A site made largely of β-strands poses a mixed chemical problem: a binder has to satisfy exposed backbone groups, cover hydrophobic side chains and accommodate the charges around them. Here the site belongs to a bacterial DUF2914 domain-containing protein, and the binder is a 126-residue nanobody.

Target sequence: MSCTRVGLADTEKNTLKLVHAVMCEEIENYLPVYPAVVFSIAQEKIICFTTFDPVPETMDIFHKWYKRDHLVSLAKLTLKPPKWSSFSSMQLRNLDKGPWRVDIENADGLILKTLRFSISD

Starting nanobody: EVQLVESGGGLVQPGGSLRLSCAASGRTFSVNVMAWYRQAPGKGRELVAGIVGVGSTDYADSVKGRFTISRDNAKNTLYLQMNSLRPEDTAVYYCAAIEGVQTGIRIFLTSSIAYWGQGTLVTVSS

Folding the sequences together gives this model.
Amino acid sequence: MSCTRVGLADTEKNTLKLVHAVMCEEIENYLPVYPAVVFSIAQEKIICFTTFDPVPETMDIFHKWYKRDHLVSLAKLTLKPPKWSSFSSMQLRNLDKGPWRVDIENADGLILKTLRFSISD
Amino acid sequence: EVQLVESGGGLVQPGGSLRLSCAASGRTFSVNVMAWYRQAPGKGRELVAGIVGVGSTDYADSVKGRFTISRDNAKNTLYLQMNSLRPEDTAVYYCAAIEGVQTGIRIFLTSSIAYWGQGTLVTVSS
């Protein structure tokens, strides 16, 4: 075996990489704080925080919020090189108790990660 | 501004099928979220099915497995294929759209809809 496609295999269109994803209660100093998987309905809002590194070019990703597998909200987030953190949030309402998820998708609709959480009393 | 015009409603027997169309015109390039709603006599409008972009779909539990939403971006047309129709599917069906993608809104609340069609009646009866 004399020829290897070094570099391409190693980089493999790895032009966008999700390196951190969390559900949290607040953002302080551009960082997520109070991460959790169970949130109180008494919270004003809940936040989905993501960091991509690298970001190869200006591009969009999506946070799609589902309650009991029904799409409730989405956020389009524009990422910029070379590394980008962003977040979406949702204001809570009385009927929001139960199981949720956020799907983090690239522009082609590929799910990069799913964050599952619940909202309770 | 976007205009939505539904067609394809009519009378059909239980167990039958019907395909609704919604032609969109105007500034349609900015419409990312479309949906079908229905309103039975004496009831509020309820979500039937929604589509985001070219592929993410959601359905009311009462129609899942029987109805299929689809969108032809080249023709700016939204479709609803309705199979295994039941008398309780009788309603006026409305095409709906949200212009753009706005962070933090609840996309299928009726208050979030920017554009509505005039409606097309579907009657499922013997």

All structures and binding outcomes are model predictions, and experiments might disagree. Numbering runs sequentially along each chain, without an antibody scheme. Each variant is built on and compared with the baseline, the best design so far.

## Variant 1: T103M

Thr103, in the binder's CDR3 loop, rests against target Ala75. Following T103M, the complex shows impaired predicted binding. The variant has no reliable pose, so its contacts are unknown, but a long, nonpolar side chain may suit this spot poorly. Thr103 stays.

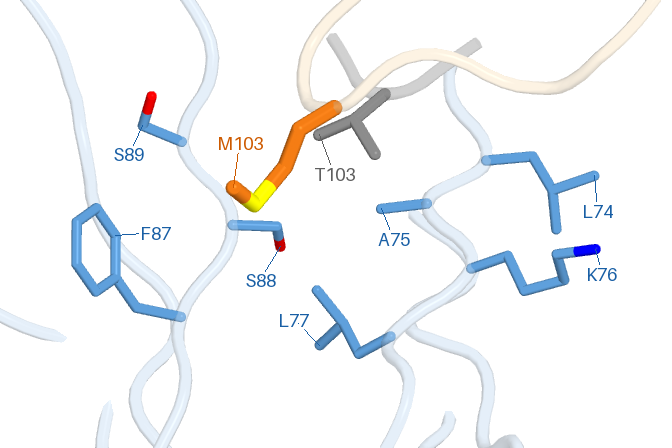
T103M near target Ala75, Ser88 and Ser89, with the old side chain gray, the new one orange and target residues blue. Only one of the repeated predictions is pictured each time, with dashes for its possible hydrogen bonds; the discussion ignores those that don't recur across predictions.

## Variant 2: R106M

Arg106 in CDR3 lies against target Val72, Met90 and the like-charged Arg93, hydrogen-bonds to the Gln91 backbone and forms a salt bridge with Asp96. R106M yields a binder expected to grip far less firmly than the baseline. It cannot be placed with confidence and is dropped. Methionine offers a long hydrocarbon stem but no guanidinium group, so the missing polar bonds are a likely cause.

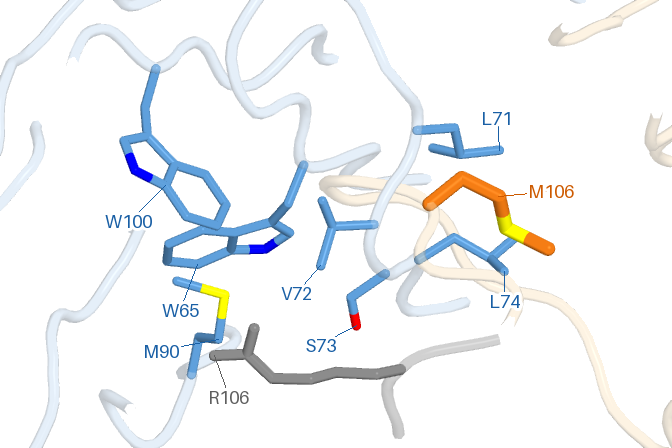
R106M laid onto the baseline pose, near target Val72, Met90 and Trp100.

## Variant 3: I105V

Ile105 in CDR3 hydrogen-bonds through its backbone to target Ser73. The short version for I105V: likely no change in predicted binding. Valine keeps the bond, as one would expect of a main-chain contact, and binder Thr103 gains packing against target Ser88. The baseline keeps isoleucine.

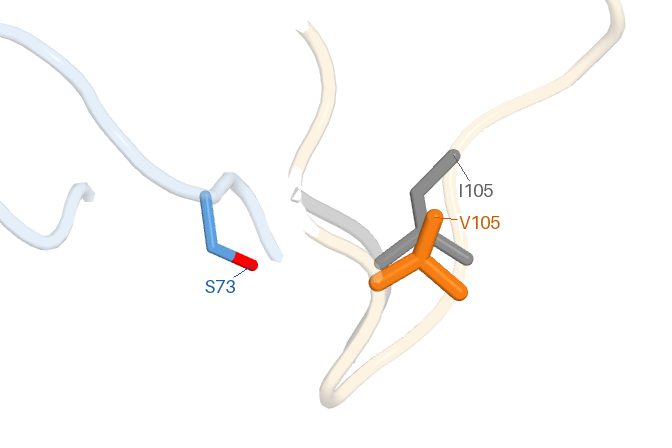
I105V beside target Ser73.

## Variant 4: T103D

This swap returns to binder Thr103 and its contact with target Ala75. The T103D variant is predicted to bind better, and becomes the baseline. Asp103 still touches Ala75, adds target Ser88 and hydrogen-bonds to the Ser89 backbone. A carboxylate on a short stem seems well sized to accept a bond from this strand.

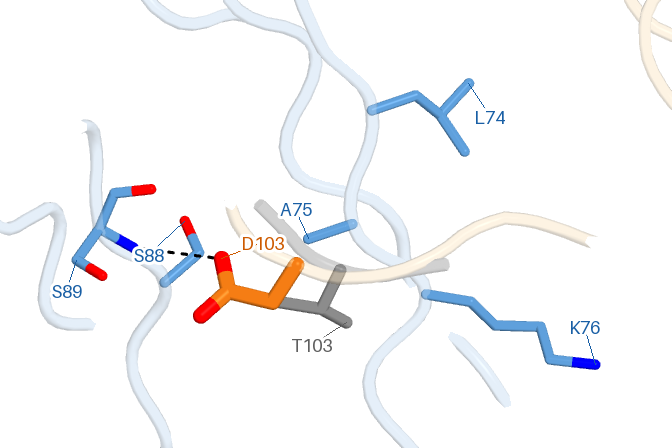
T103D near target Ala75, Ser88 and Ser89.

## Variant 5: G55K

Gly55, in CDR2, has no steady contact with the target. Versus the baseline, G55K is modelled as the weaker binder and is set aside. Lys55 hydrogen-bonds to the backbone of target Asp108, while binder Arg106 now lies near the like charge of target Lys67. Added positive charge or the loss of glycine's flexibility may outweigh the new bond.

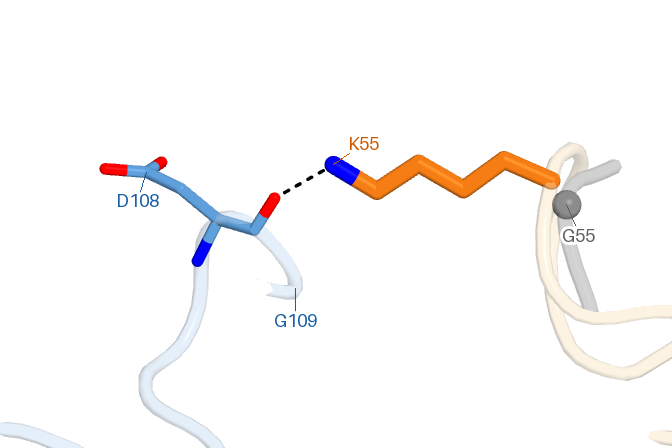
G55K near target Asp108 and Gly109.

## Variant 6: I113M

Ile113 sits late in CDR3, without a lasting target contact. Status of I113M: predicted affinity improved, and the swap is carried forward. Met113 makes no steady contact either, but binder Leu109 now leans on target Arg93. The unbranched side chain may let the loop settle differently.

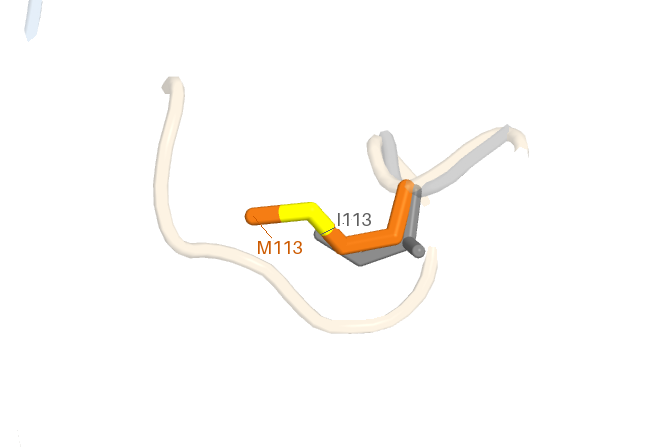
I113M, with no target residue close enough to draw.

## Variant 7: V101I/G104Y

In CDR3, Val101 packs against target Leu74, and Gly104 grazes target Ser73 and Ser89. Following V101I/G104Y, computed binding is severely impaired. No dependable pose emerges, and neither swap is kept. A tyrosine ring may not fit where glycine lies between two strands, though the effects of the two swaps cannot be separated.

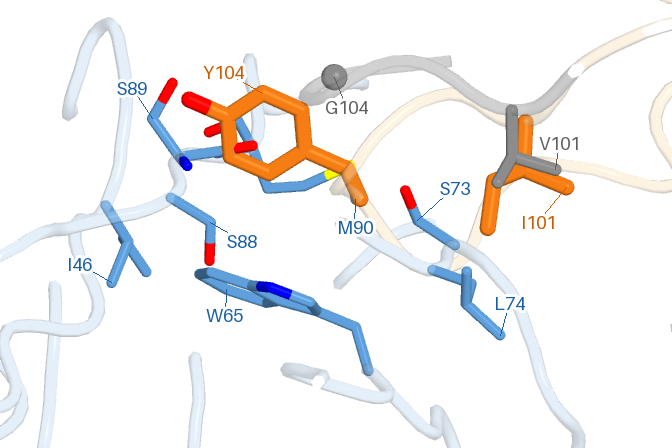
V101I/G104Y laid onto the baseline pose, near target Ser73, Leu74 and Ser89.

## Variant 8: S112T

Ser112 in CDR3 has no regular partner on the target. S112T yields a binder predicted to grip more firmly, and it becomes the baseline. Thr112 also lacks a partner, so contacts do not explain the gain. Its branched side chain might steady the loop.

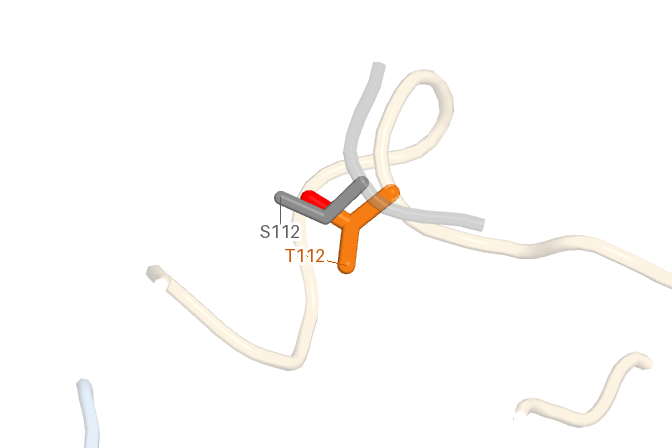
S112T, with no target residue within drawing range.

## Variant 9: S56Q/I105H

Ser56 in CDR2 hydrogen-bonds to target Lys64, and the backbone of binder Ile105 bonds to target Ser73. The short version for S56Q/I105H: much worse predicted binding. The model finds no convincing placement, and the pair is dropped. Glutamine may overshoot Lys64, or histidine may disturb a position that accepts valine; either swap could be responsible.

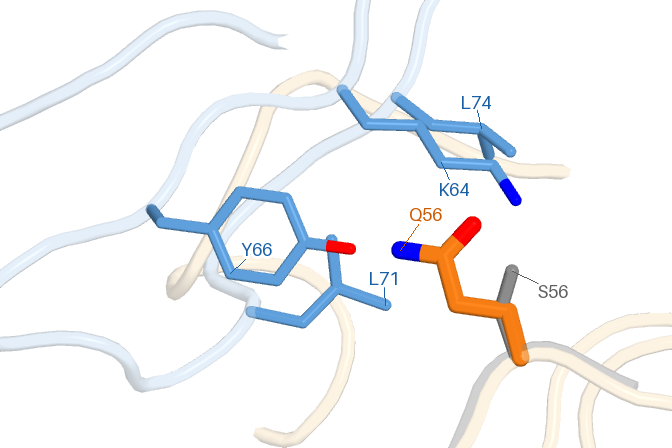
S56Q laid onto the baseline pose, near target Lys64, Tyr66 and Leu71.

## Variant 10: V33A

Val33, in CDR1, makes no sustained target contact. The V33A variant is expected to bind worse, so the baseline stands. Ala33 makes none either, although binder Ile107 gains packing against target Val72 and Ser73. Those additions do not account for the decline, which might reflect lost support within the nanobody.

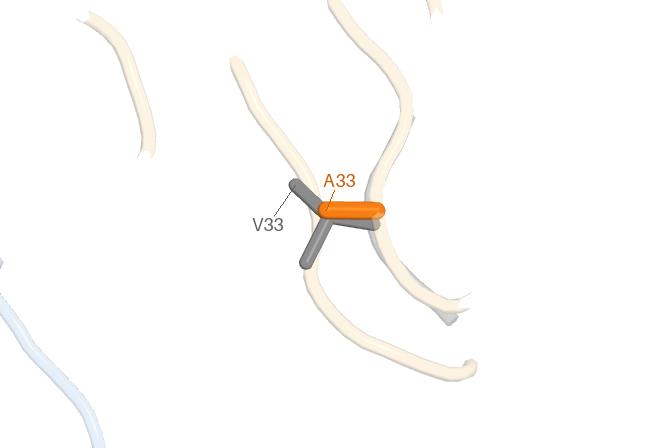
V33A, with no target residue near enough to show.

## Variant 11: G55K

Binder Gly55, still without a steady contact, is now swapped in a baseline that includes Met113 and Thr112. Against that baseline, G55K is predicted to be the weaker binder and is not kept. Lys55 again reaches the backbone of target Asp108. No new approach to target Lys67 appears this time, so that repulsion is unlikely to explain both losses.

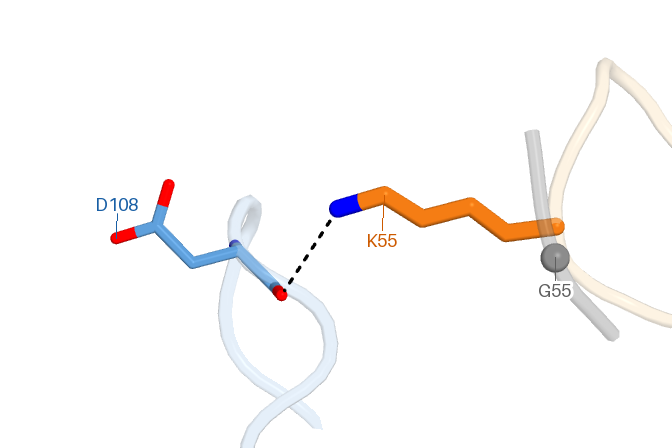
G55K beside target Asp108.

## Variant 12: E99R

Glu99, early in CDR3, has no persistent target contact. Status of E99R: computed affinity diminished, and glutamate stays. Arg99 gains no contact, leaving the cause open. Reversing the charge could unsettle the loop or make the binder less welcome near the site's basic residues.

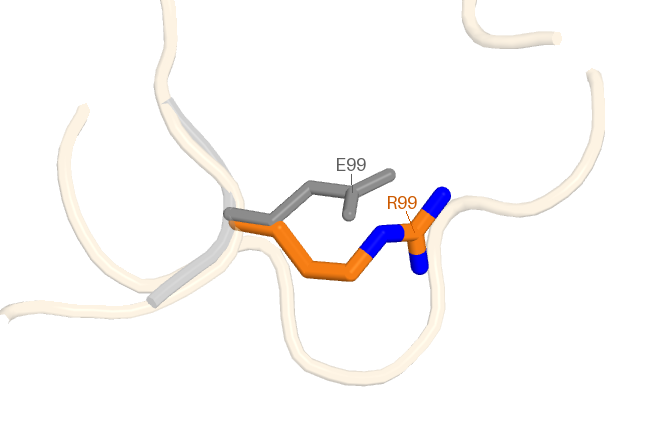
E99R, with no target residue close enough to draw.

## Variant 13: V33A/G100E

Neither Val33 in CDR1 nor Gly100 in CDR3 steadily touches the target. Following V33A/G100E, the complex shows improved predicted binding, and both swaps join the baseline. The new residues make no steady contacts, while binder Ile107 gains target Val72 and Ser73, just as with V33A alone.

Because V33A alone loses against the same baseline, G100E appears to make the difference, perhaps through its charge or by stiffening the loop. Whether it needs Ala33 is untested.

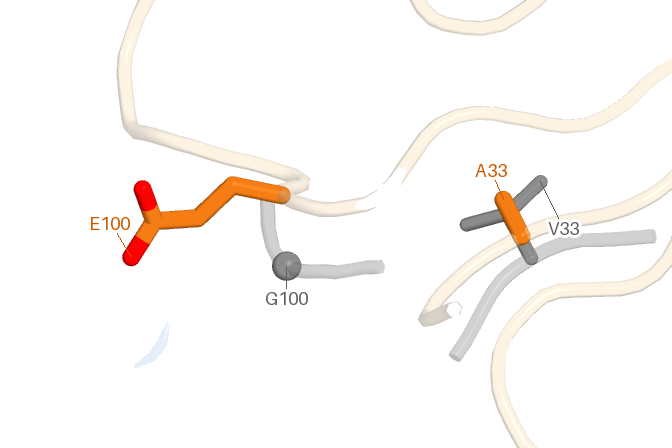
V33A/G100E, with no target residue within drawing range.

## Variant 14: D103L

Binder Asp103 touches target Ala75 and Ser88 and bonds to the Ser89 backbone. D103L yields a binder modelled to grip far less firmly, and is discarded. Leu103 retains only Ala75, and binder Ile107 loses target Leu71. Leucine resembles aspartate in shape but its side chain cannot hydrogen-bond, which suggests that polarity or charge matters here.

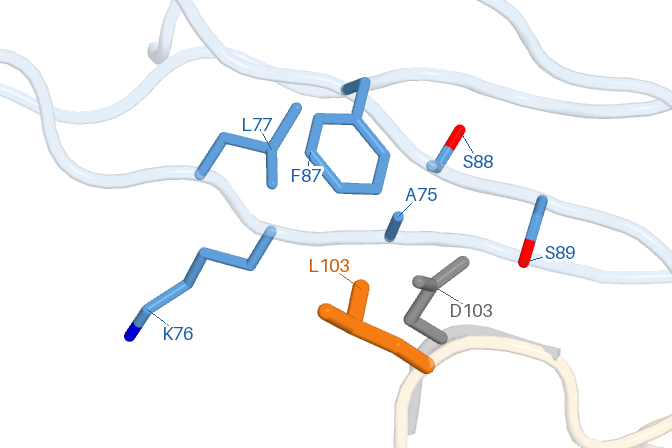
D103L near target Ala75, Ser88 and Ser89.

## Variant 15: Q102R/R106F

Gln102 in CDR3 brushes target Ser73 and Leu74. Binder Arg106 covers target Val72, Met90 and Arg93 while bonding to Gln91 and Asp96. The short version for Q102R/R106F: much worse expected binding, so the baseline holds.

Arg102 remains peripheral. Phe106 lies against target Val72, Met90, Arg93, Asp96 and Trp100, but has neither of arginine's polar bonds. Binder Gly104 gains a backbone bond with target Ser89, and binder Ile107 loses target Leu71. As with R106M, nonpolar bulk seems a poor substitute for arginine, although Q102R may share the blame.

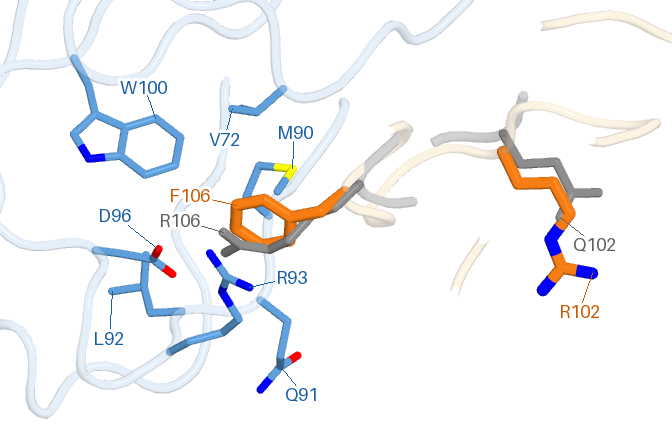
Q102R/R106F with target Met90, Gln91, Arg93, Asp96 and Trp100.

## Variant 16: G104S/R106G

Binder Gly104 skims target Ser73, Ser89 and Met90, while binder Arg106 retains its packing and its bonds to target Gln91 and Asp96. The G104S/R106G variant is predicted to bind far worse and is dropped. There is no trustworthy pose. Removing the arginine side chain is a plausible cause, but serine could also crowd position 104.

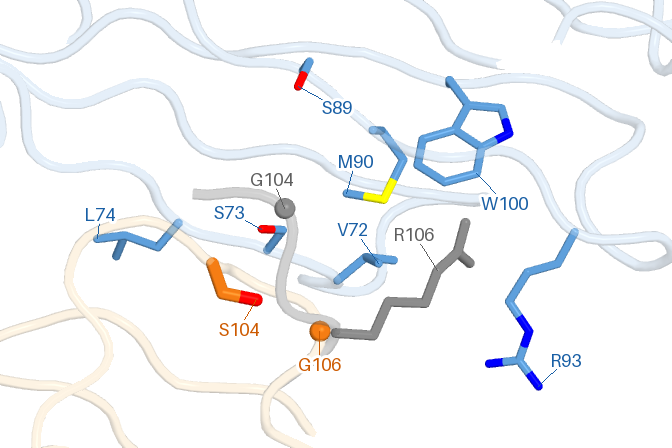
G104S/R106G laid onto the baseline pose, near target Ser73, Ser89, Met90 and Arg93.

## Variant 17: D103Y

This swap replaces binder Asp103, which contacts target Ala75, Ser88 and the Ser89 backbone. Versus the baseline, D103Y is computed to be much the weaker binder, and aspartate stays. Tyr103 keeps those contacts and adds a hydrogen bond to Ser89, so contacts alone do not explain the loss. The ring's bulk or the missing negative charge may be responsible.

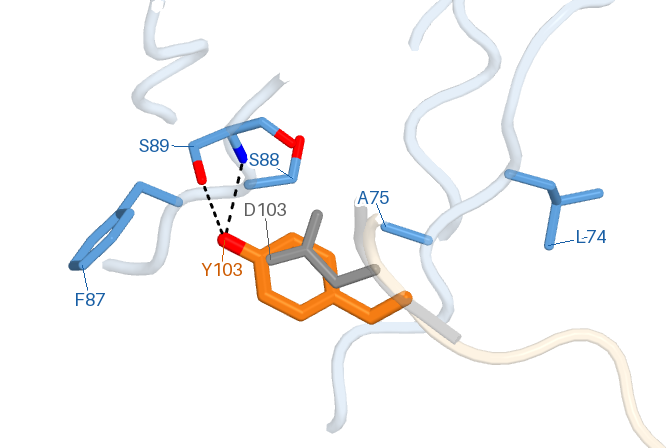
D103Y near target Ala75, Phe87, Ser88 and Ser89.

## What the target wants

The best design is V33A/G100E/T103D/S112T/I113M. It has a confidently modelled interface and is predicted to bind far better than the starting nanobody.

Final sequence: EVQLVESGGGLVQPGGSLRLSCAASGRTFSVNAMAWYRQAPGKGRELVAGIVGVGSTDYADSVKGRFTISRDNAKNTLYLQMNSLRPEDTAVYYCAAIEEVQDGIRIFLTSTMAYWGQGTLVTVSS

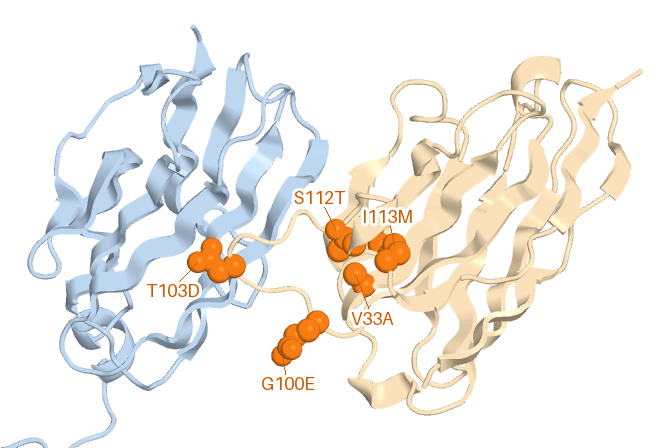
The whole final complex, with the target pale blue, the binder pale orange and side chains that differ from the start as orange spheres.

The predictions favor a CDR3 that lies along a target strand, with the backbones of binder Ile105 and Ile107 bonding to target Ser73 and Val72, respectively. Valine serves about as well at 105, while the hydrophobic Ile107 covers target Leu71, Val72 and Ser73. Outside that loop, binder Ser56 bonds to target Lys64, and binder Asp58, Asp61 and the Tyr59 backbone bond to target His70. None of those outer positions is tested alone.

The clearest predicted preferences are for a short acidic side chain at binder position 103, facing the target's Ser89 backbone, and arginine at 106, combining packing with bonds to target Gln91 and Asp96. Away from direct contact, the predictions favor binder Thr112, Met113 and Glu100 alongside Ala33.

They disfavor nonpolar or bulky residues at 103, replacing Arg106, and positive charges at 55 or 99. Gly104 is prudent to keep, though it is only ever swapped in pairs. Extra contacts alone are a poor reason to accept a swap, since several variants gain them while losing predicted affinity.